# Shaping a nanobody against a carrier domain protein

The target is a carrier domain-containing protein from Verrucomicrobiae.

Target sequence: METQTLIERFLVEEILVGTREALGATEPLVGPGGLLDSLGLLRLIQFLEETFQIRVGDGDVGEEHFGTLERLARFVDSKRAEGERS

Starting nanobody, numbered sequentially along the chain: QVQLVESGGGLVQPGGSLRLSCAASGFFIMIYRASWVRQAPGEGFEWVSSINILGSTEDGDSAKGRFTTSRDDAKNTLYLQMSNLQPEDTGVYYCATSRPNDDGDTYSSWGQGTQVTVSS

Backbone model:
């Protein structure tokens, strides 16, 4: 399934345009050595909310969820499951 | 969980300098408007300065020309460089964050504060 693939495609095609063609699942996205600046991270959050129909709250945006592509995909899937139970 | 921890306060003579730090954990400070706010003994809170997500700063009257706010996104830390400190700068200094679109009156997170004392 394709949460991680959709996120990777967005990052490569919209945020990191011209700098790379793929991302490792455990590459840092934010923090030391991270690929995203402030605007990139905010655009990513907007993409996630619109694409996956989830809400990303103030306490969600940290290393645990947004530190790597793999963690982010798991966070998104968890939020999608919460939305289905509401 | 979301946490802000200030440090770097202390006792300094008039005219002296201090650098305050505010370490954020549980969230990335770079996507929030980040502010320094202070409280003198027996008084209300006074806004000192803010930095927005683009790195632009806005300073209150008390900070202009003497204090510089900066942010190190790799360390997830906000800084306040204070110079030419005077006794009226004495107080507890807090960092606080607000959403990028909230222009002022509401802070969603606060630190515990760090004491700055300016006396001879």
């Amino acid at each position: 399934m394709e949460t991680q693939t959709l996120i990777e495609r967005f990052l490569v095609e919209e945020i990191l345009v011209g700098t790379r063609e793929a991302l490792g699942a455990t590459e840092p996205l934010v923090g030391p050595g991270g690929l995203l600046d402030s605007l990139g991270l905010l655009r990513l959050i907007q993409f996630l909310e619109e694409t996956f129909q989830i809400r990303v709250g103030d306490g969600d945006v940290g290393e645990e969820h947004f530190g790597t592509l793999e963690r982010l995909a798991r966070f998104v899937d968890s939020k999608r499951a919460e939305g289905e139970r509401s | 969980q979301v946490q802000l921890v200030e440090s770097g306060g202390g006792l300094v003579q008039p005219g002296g300098s201090l650098r305050l730090s505010c370490a954020a954990s549980g969230f990335f400070i770079m996507i929030y408007r980040a502010s320094w706010v202070r409280q003198a003994p027996g008084e209300g809170f006074e806004w000192v300065s803010s930095i927005n997500i683009l790195g632009s700063t806005e300073d209150g009257d008390s900070a202009k020309g003497r204090f510089t706010t900066s942010r190190d996104d790799a360390k997830n830390t906000l800084y306040l460089q204070m110079s030419n400190l005077q006794p009226e700068d004495t107080g507890v200094y807090y960092c606080a964050t607000s959403r990028p679109n909230d222009d002022g009156d509401t802070y969603s997170s606060w630190g515990q504060g760090t004491q700055v004392t300016v006396s001879s």

Every structure and outcome here is a computed prediction, not a laboratory measurement.

## CDR1 and its neighboring loops

Q: The starting binder has no reliable placement on the target, so its contacts are unknown. What does G26L do in CDR1?

A: The change is predicted to be tolerated, without a gain, and the starting design remains the running best. The added hydrophobic side chain leaves the placement unresolved.

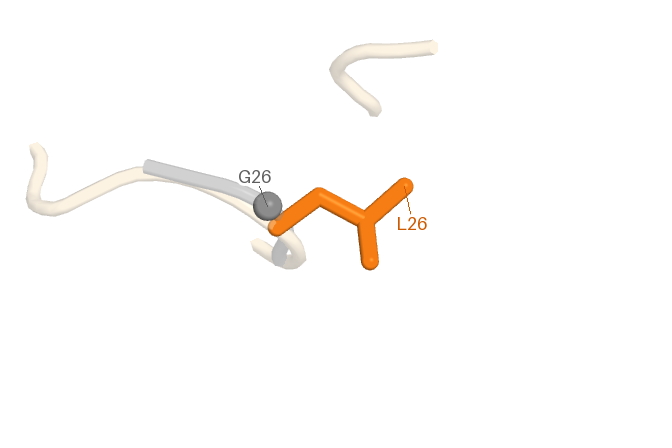
G26L, with no target residue near enough to draw; close-ups show old side chains in gray, new ones in orange and target residues in blue. Only one of the repeated predictions is pictured each time, with dashes for its possible hydrogen bonds; the text goes by what most predictions agree on, which may be fewer bonds.

Q: What about I31V/R99H, which shortens Ile31 in CDR1 and replaces the charged Arg99 in CDR3?

A: Predicted affinity is lower, and the pair is dropped. With no dependable model of the complex, contacts cannot explain why.

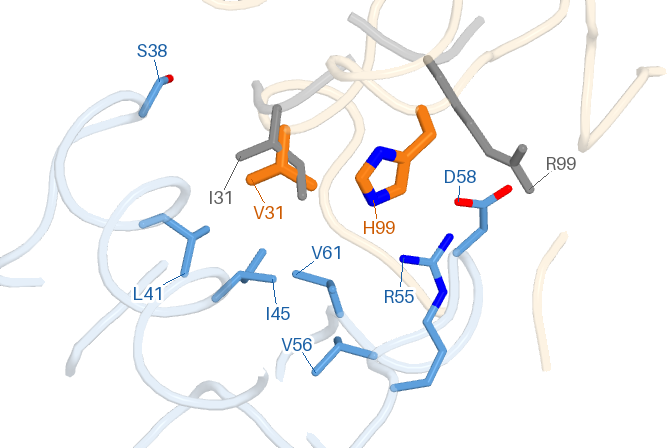
I31V/R99H near target Leu41, Ile45, Asp58 and Val61.

Q: Suppose Leu54 in CDR2 becomes aromatic alongside the same valine, giving I31V/L54F?

A: This variant is expected to be a weaker binder than the start, and its position stays uncertain. Both discarded pairs share I31V, but neither isolates it.

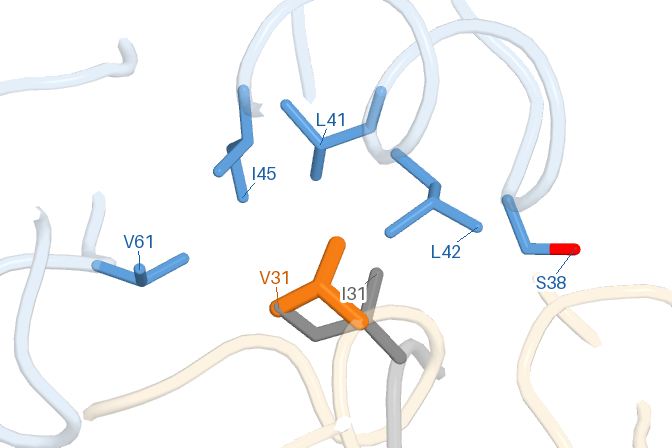
I31V among target Ser38, Leu41, Leu42, Ile45 and Val61.

Q: How does F27L fare, trading a CDR1 ring for a smaller, branched side chain?

A: It is predicted to be damaging, so Phe27 stays. The ring may support the loop's shape, though there are no trustworthy contacts to judge by.

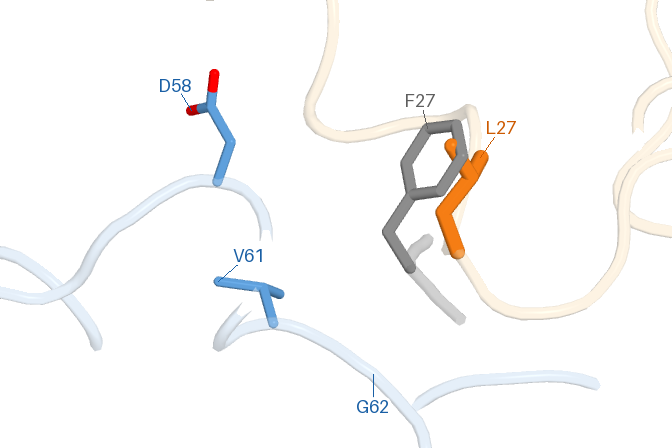
F27L beside target Asp58, Val61 and Gly62.

Q: F28W/S108R enlarges a ring in CDR1 and adds a positive charge to CDR3. What follows?

A: The pair is predicted to be advantageous and becomes the running best, now with a defined placement. Binder Trp28 rests against target Val30, Leu41, Val61, Gly62, Glu63 and Phe66, and its backbone hydrogen-bonds to that of Val61. Binder Arg108 forms a salt bridge with target Asp58.

The broad indole plausibly covers a largely hydrophobic patch while the arginine complements a nearby acid. Because they arrive together, neither can take the credit alone.

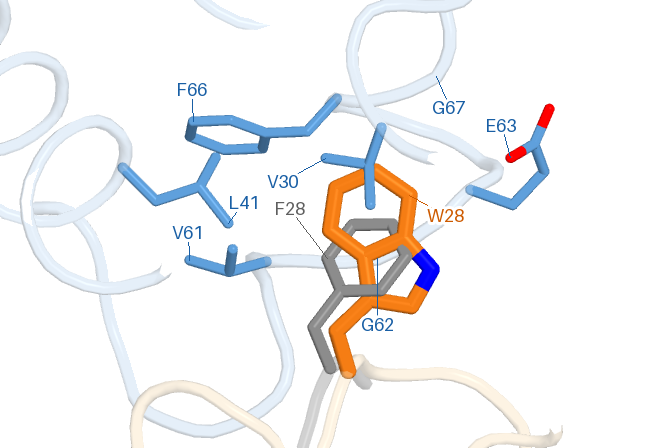
F28W amid target Val30, Leu41, Val61, Gly62, Glu63 and Phe66.

## The target loop around Asp58

Q: Binder Arg99 also makes a salt bridge with target Asp58. What happens when R99G removes its side chain?

A: Predicted affinity is far lower, so Arg99 is retained. The variant loses its defined placement, probably because a charge pair is gone, and perhaps because glycine loosens CDR3.

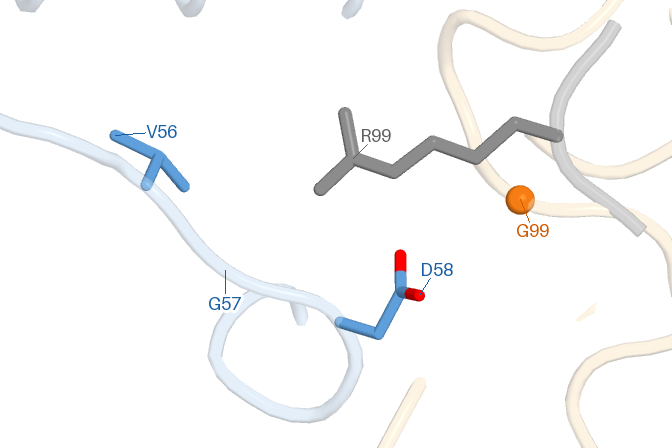
R99G next to target Val56, Gly57 and Asp58.

Q: Binder Tyr32 leans on target Asp58, Arg99's partner, and hydrogen-bonds to the backbone of target Gly59. What does Y32S/R99P do?

A: The step is predicted to be severely damaging and is discarded. No clear binding arrangement survives. Serine may be too short to replace tyrosine, while proline removes the charge and constrains the backbone, but their effects cannot be separated.

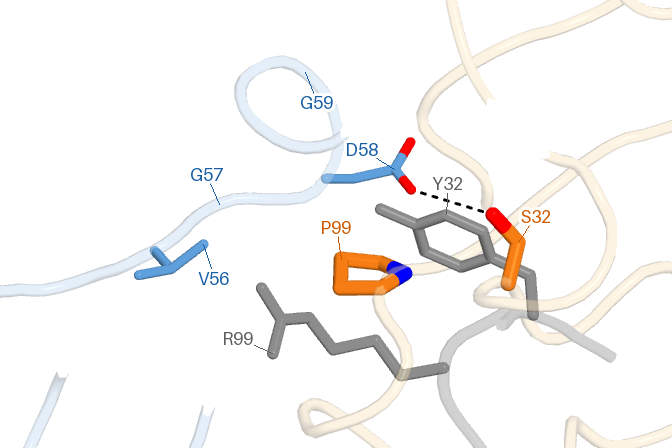
Y32S/R99P alongside target Val56, Gly57, Asp58 and Gly59.

## The target's hydrophobic face

Q: Binder Ile31 sits against target Leu41, Leu42 and Val61. How does I31K compare?

A: A much weaker binder is expected, and Ile31 stays. The variant cannot be placed reliably. A likely reason is that lysine's charge would have to shed water among nonpolar side chains that offer little in return.

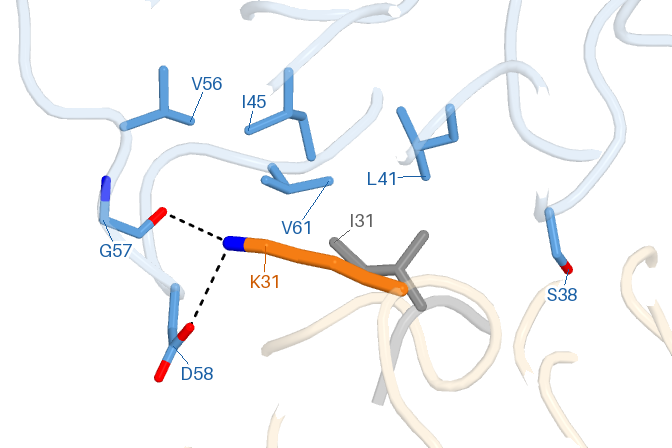
I31K with target Leu41, Ile45, Asp58 and Val61.

Q: Binder Ile53 touches target Leu42, and its backbone hydrogen-bonds to target Ser38. What comes of I53N/R99H, which also replaces an arginine paired with target Asp58?

A: Predicted affinity is much lower, and the pair is set aside. The placement becomes uncertain. Polar asparagine seems ill suited to a leucine surface, and histidine is shorter than arginine and mostly neutral, so either could be responsible.

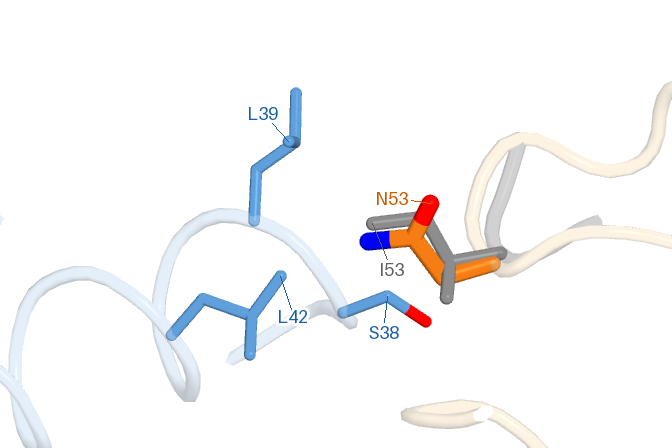
I53N, overlaid on the earlier design's pose, near target Ser38, Leu39 and Leu42.

Q: I53F/L54A enlarges the binder residue touching target Leu42 and trims binder Leu54, which has no consistent contact. What is the result?

A: This step is predicted to be damaging and is not kept. The model offers no firm arrangement. Phenylalanine might crowd the target helix, though losing the leucine could matter too.

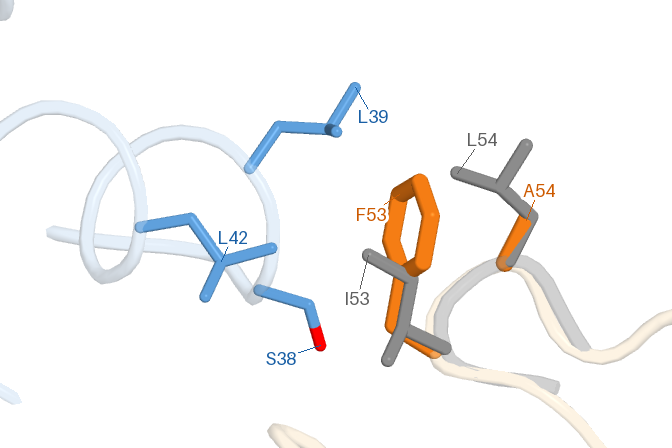
I53F/L54A, overlaid on the earlier design's pose, beside target Ser38, Leu39 and Leu42.

Q: Binder Trp28 spans the patch around target Val30, Leu41, Val61 and Phe66. What does W28I do there?

A: The variant is expected to be a far weaker binder, so Trp28 remains. Its placement is lost, suggesting that hydrophobicity alone is insufficient and that this patch favors a broad, flat side chain.

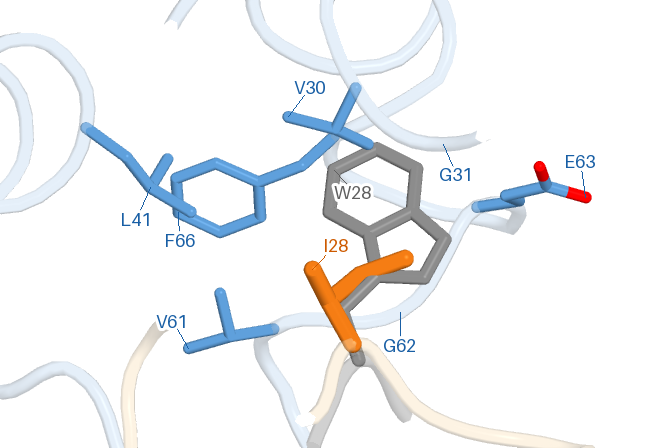
W28I among target Val30, Leu41, Val61 and Phe66.

Q: And I53V, which removes one carbon from the binder side chain resting on target Leu42?

A: Predicted affinity is higher, making this the running best. Binder Val53 lies against target Ser38 and Leu42, although the backbone hydrogen bond to Ser38 disappears, as does binder Met30's contact with target Asp37. A compact nonpolar residue may fit more comfortably, but the contacts alone do not explain the gain.

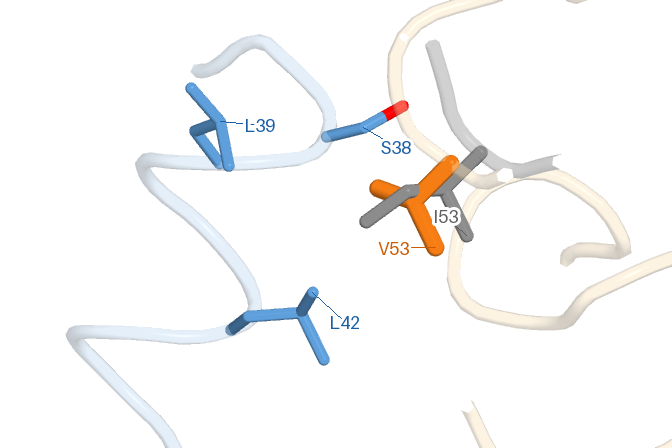
I53V near target Ser38, Leu39 and Leu42.

Q: With Val53 in place, binder Trp28 keeps its patch and also reaches target Gly67. How does W28I fare in this setting?

A: It is again predicted to be severely damaging and is rejected. The binder has no settled position, consistent with isoleucine covering too little of the patch.

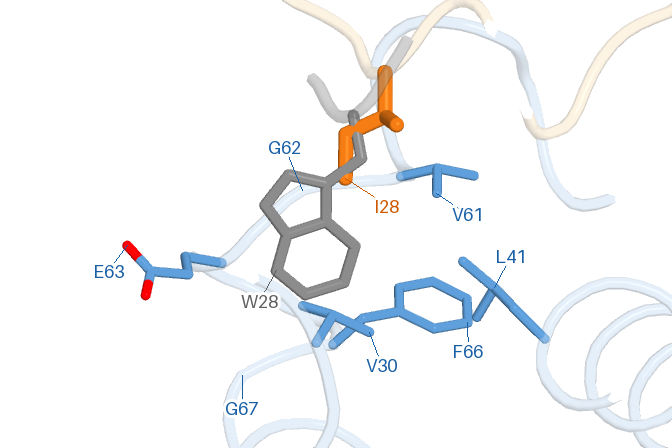
W28I with target Val30, Leu41, Val61, Phe66 and Gly67.

## CDR3 and CDR1 together

Q: Binder Arg99 still pairs with target Asp58. What does R99G do to the present running best?

A: Once more, predicted affinity is far lower, and the arginine stays. The complex becomes ill defined, so binder Arg108 apparently cannot compensate.

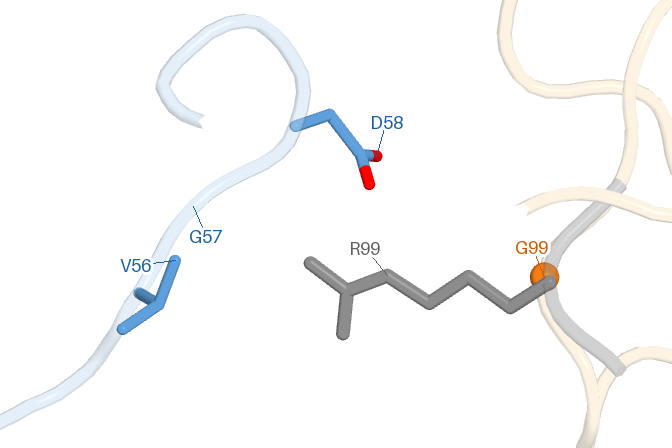
R99G, overlaid on the earlier design's pose, by target Val56, Gly57 and Asp58.

Q: Binder Ile31 contacts target Leu41, Leu42 and Val61, while binder Arg108 lies against target Asp58 in a salt bridge. What about I31Y/R108K?

A: The pair is expected to give a much weaker binder and is dropped. No reliable placement emerges. Tyrosine may be too bulky, and lysine keeps the charge but lacks arginine's flat, forked hydrogen-bonding group. This step cannot tell those explanations apart.

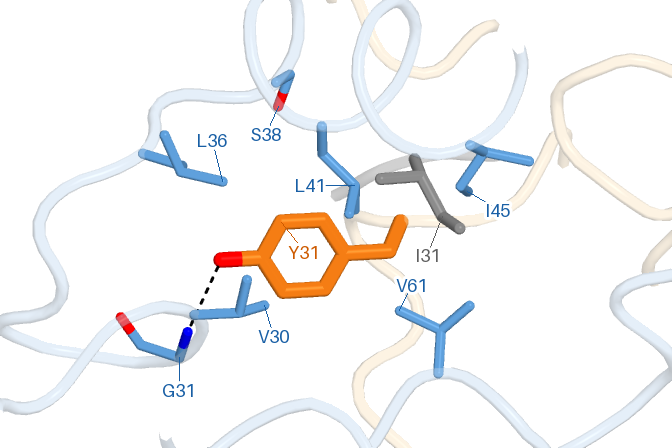
I31Y amid target Val30, Leu36, Leu41, Ile45 and Val61.

Q: Binder Ala34, at the end of CDR1, makes no persistent contact with the target. What does A34L do?

A: It is predicted to be advantageous and joins the running best. Leu34 makes no persistent contact either. Elsewhere, binder Met30 regains target Asp37 and binder Ile31 reaches target Ile45, while binder Val53 loses target Ser38 and Leu42. The larger side chain may act indirectly, adjusting the loops through packing within the nanobody.

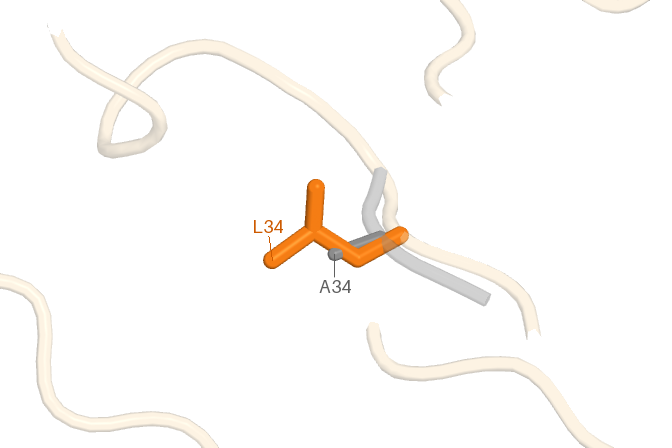
A34L, with no target residue close enough to show.

Q: Neither Ile29 in CDR1 nor Asn101 in CDR3 touches the target consistently. How does I29L/N101Y fare?

A: A stronger binder is expected, and both changes are carried forward. Neither new residue gains a lasting contact, so the benefit is unexplained and cannot be assigned to either one.

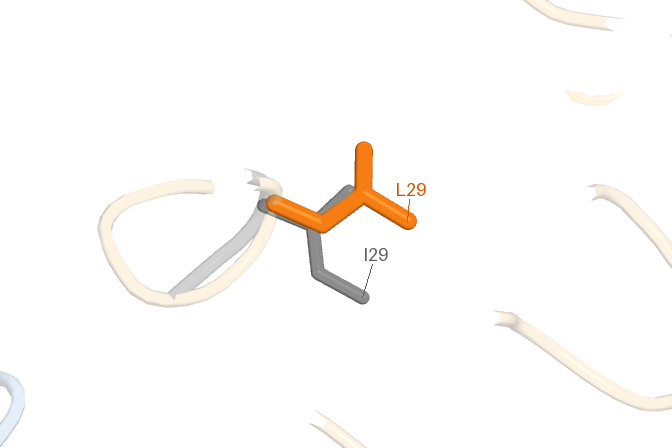
I29L, with no target residue within drawing range.

## The interface as a whole

The best design overall carries F28W/I29L/A34L/I53V/N101Y/S108R. Its predicted affinity is far higher than that of the start, although confidence in the modelled interface is only moderate.

Final sequence: QVQLVESGGGLVQPGGSLRLSCAASGFWLMIYRLSWVRQAPGEGFEWVSSINVLGSTEDGDSAKGRFTTSRDDAKNTLYLQMSNLQPEDTGVYYCATSRPYDDGDTYRSWGQGTQVTVSS

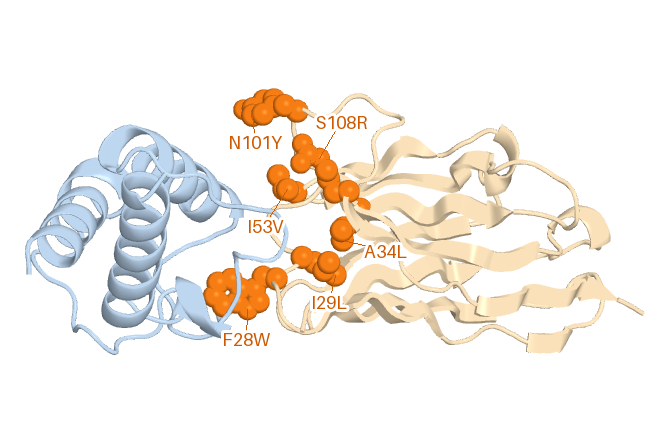
The final complex, with the target in pale blue, the binder in pale orange and side chains that differ from the start as orange spheres.

The predictions favor a hydrophobic CDR1 over the target's nonpolar face. Binder Trp28 supplies a broad ring against target Val30, Leu41, Val61 and Phe66, and binder Ile31 a branched aliphatic group against target Leu41, Leu42 and Val61. Binder Met30 extends this surface to target Asp37 and Ser38. Around them, binder Leu54 meets target Leu39, binder Pro100 meets target Leu42, and binder Val2 and Phe27 meet target Gly59.

At target Asp58, the favored partners are binder Arg99 and Arg108, which form salt bridges, and binder Tyr32, which adds a hydrogen bond. Arg99 also hydrogen-bonds to the backbone of target Val56. Away from direct contact, the predictions prefer a binder with compact Val53, the larger Leu34, and Leu29 and Tyr101 as a pair.

The changes they most clearly disfavor are shrinking binder Trp28 to isoleucine, putting lysine's charge at position 31 and removing the side chain of Arg99. Aromatic residues at binder positions 31 and 53 also look unfavorable, though that evidence comes only from paired changes.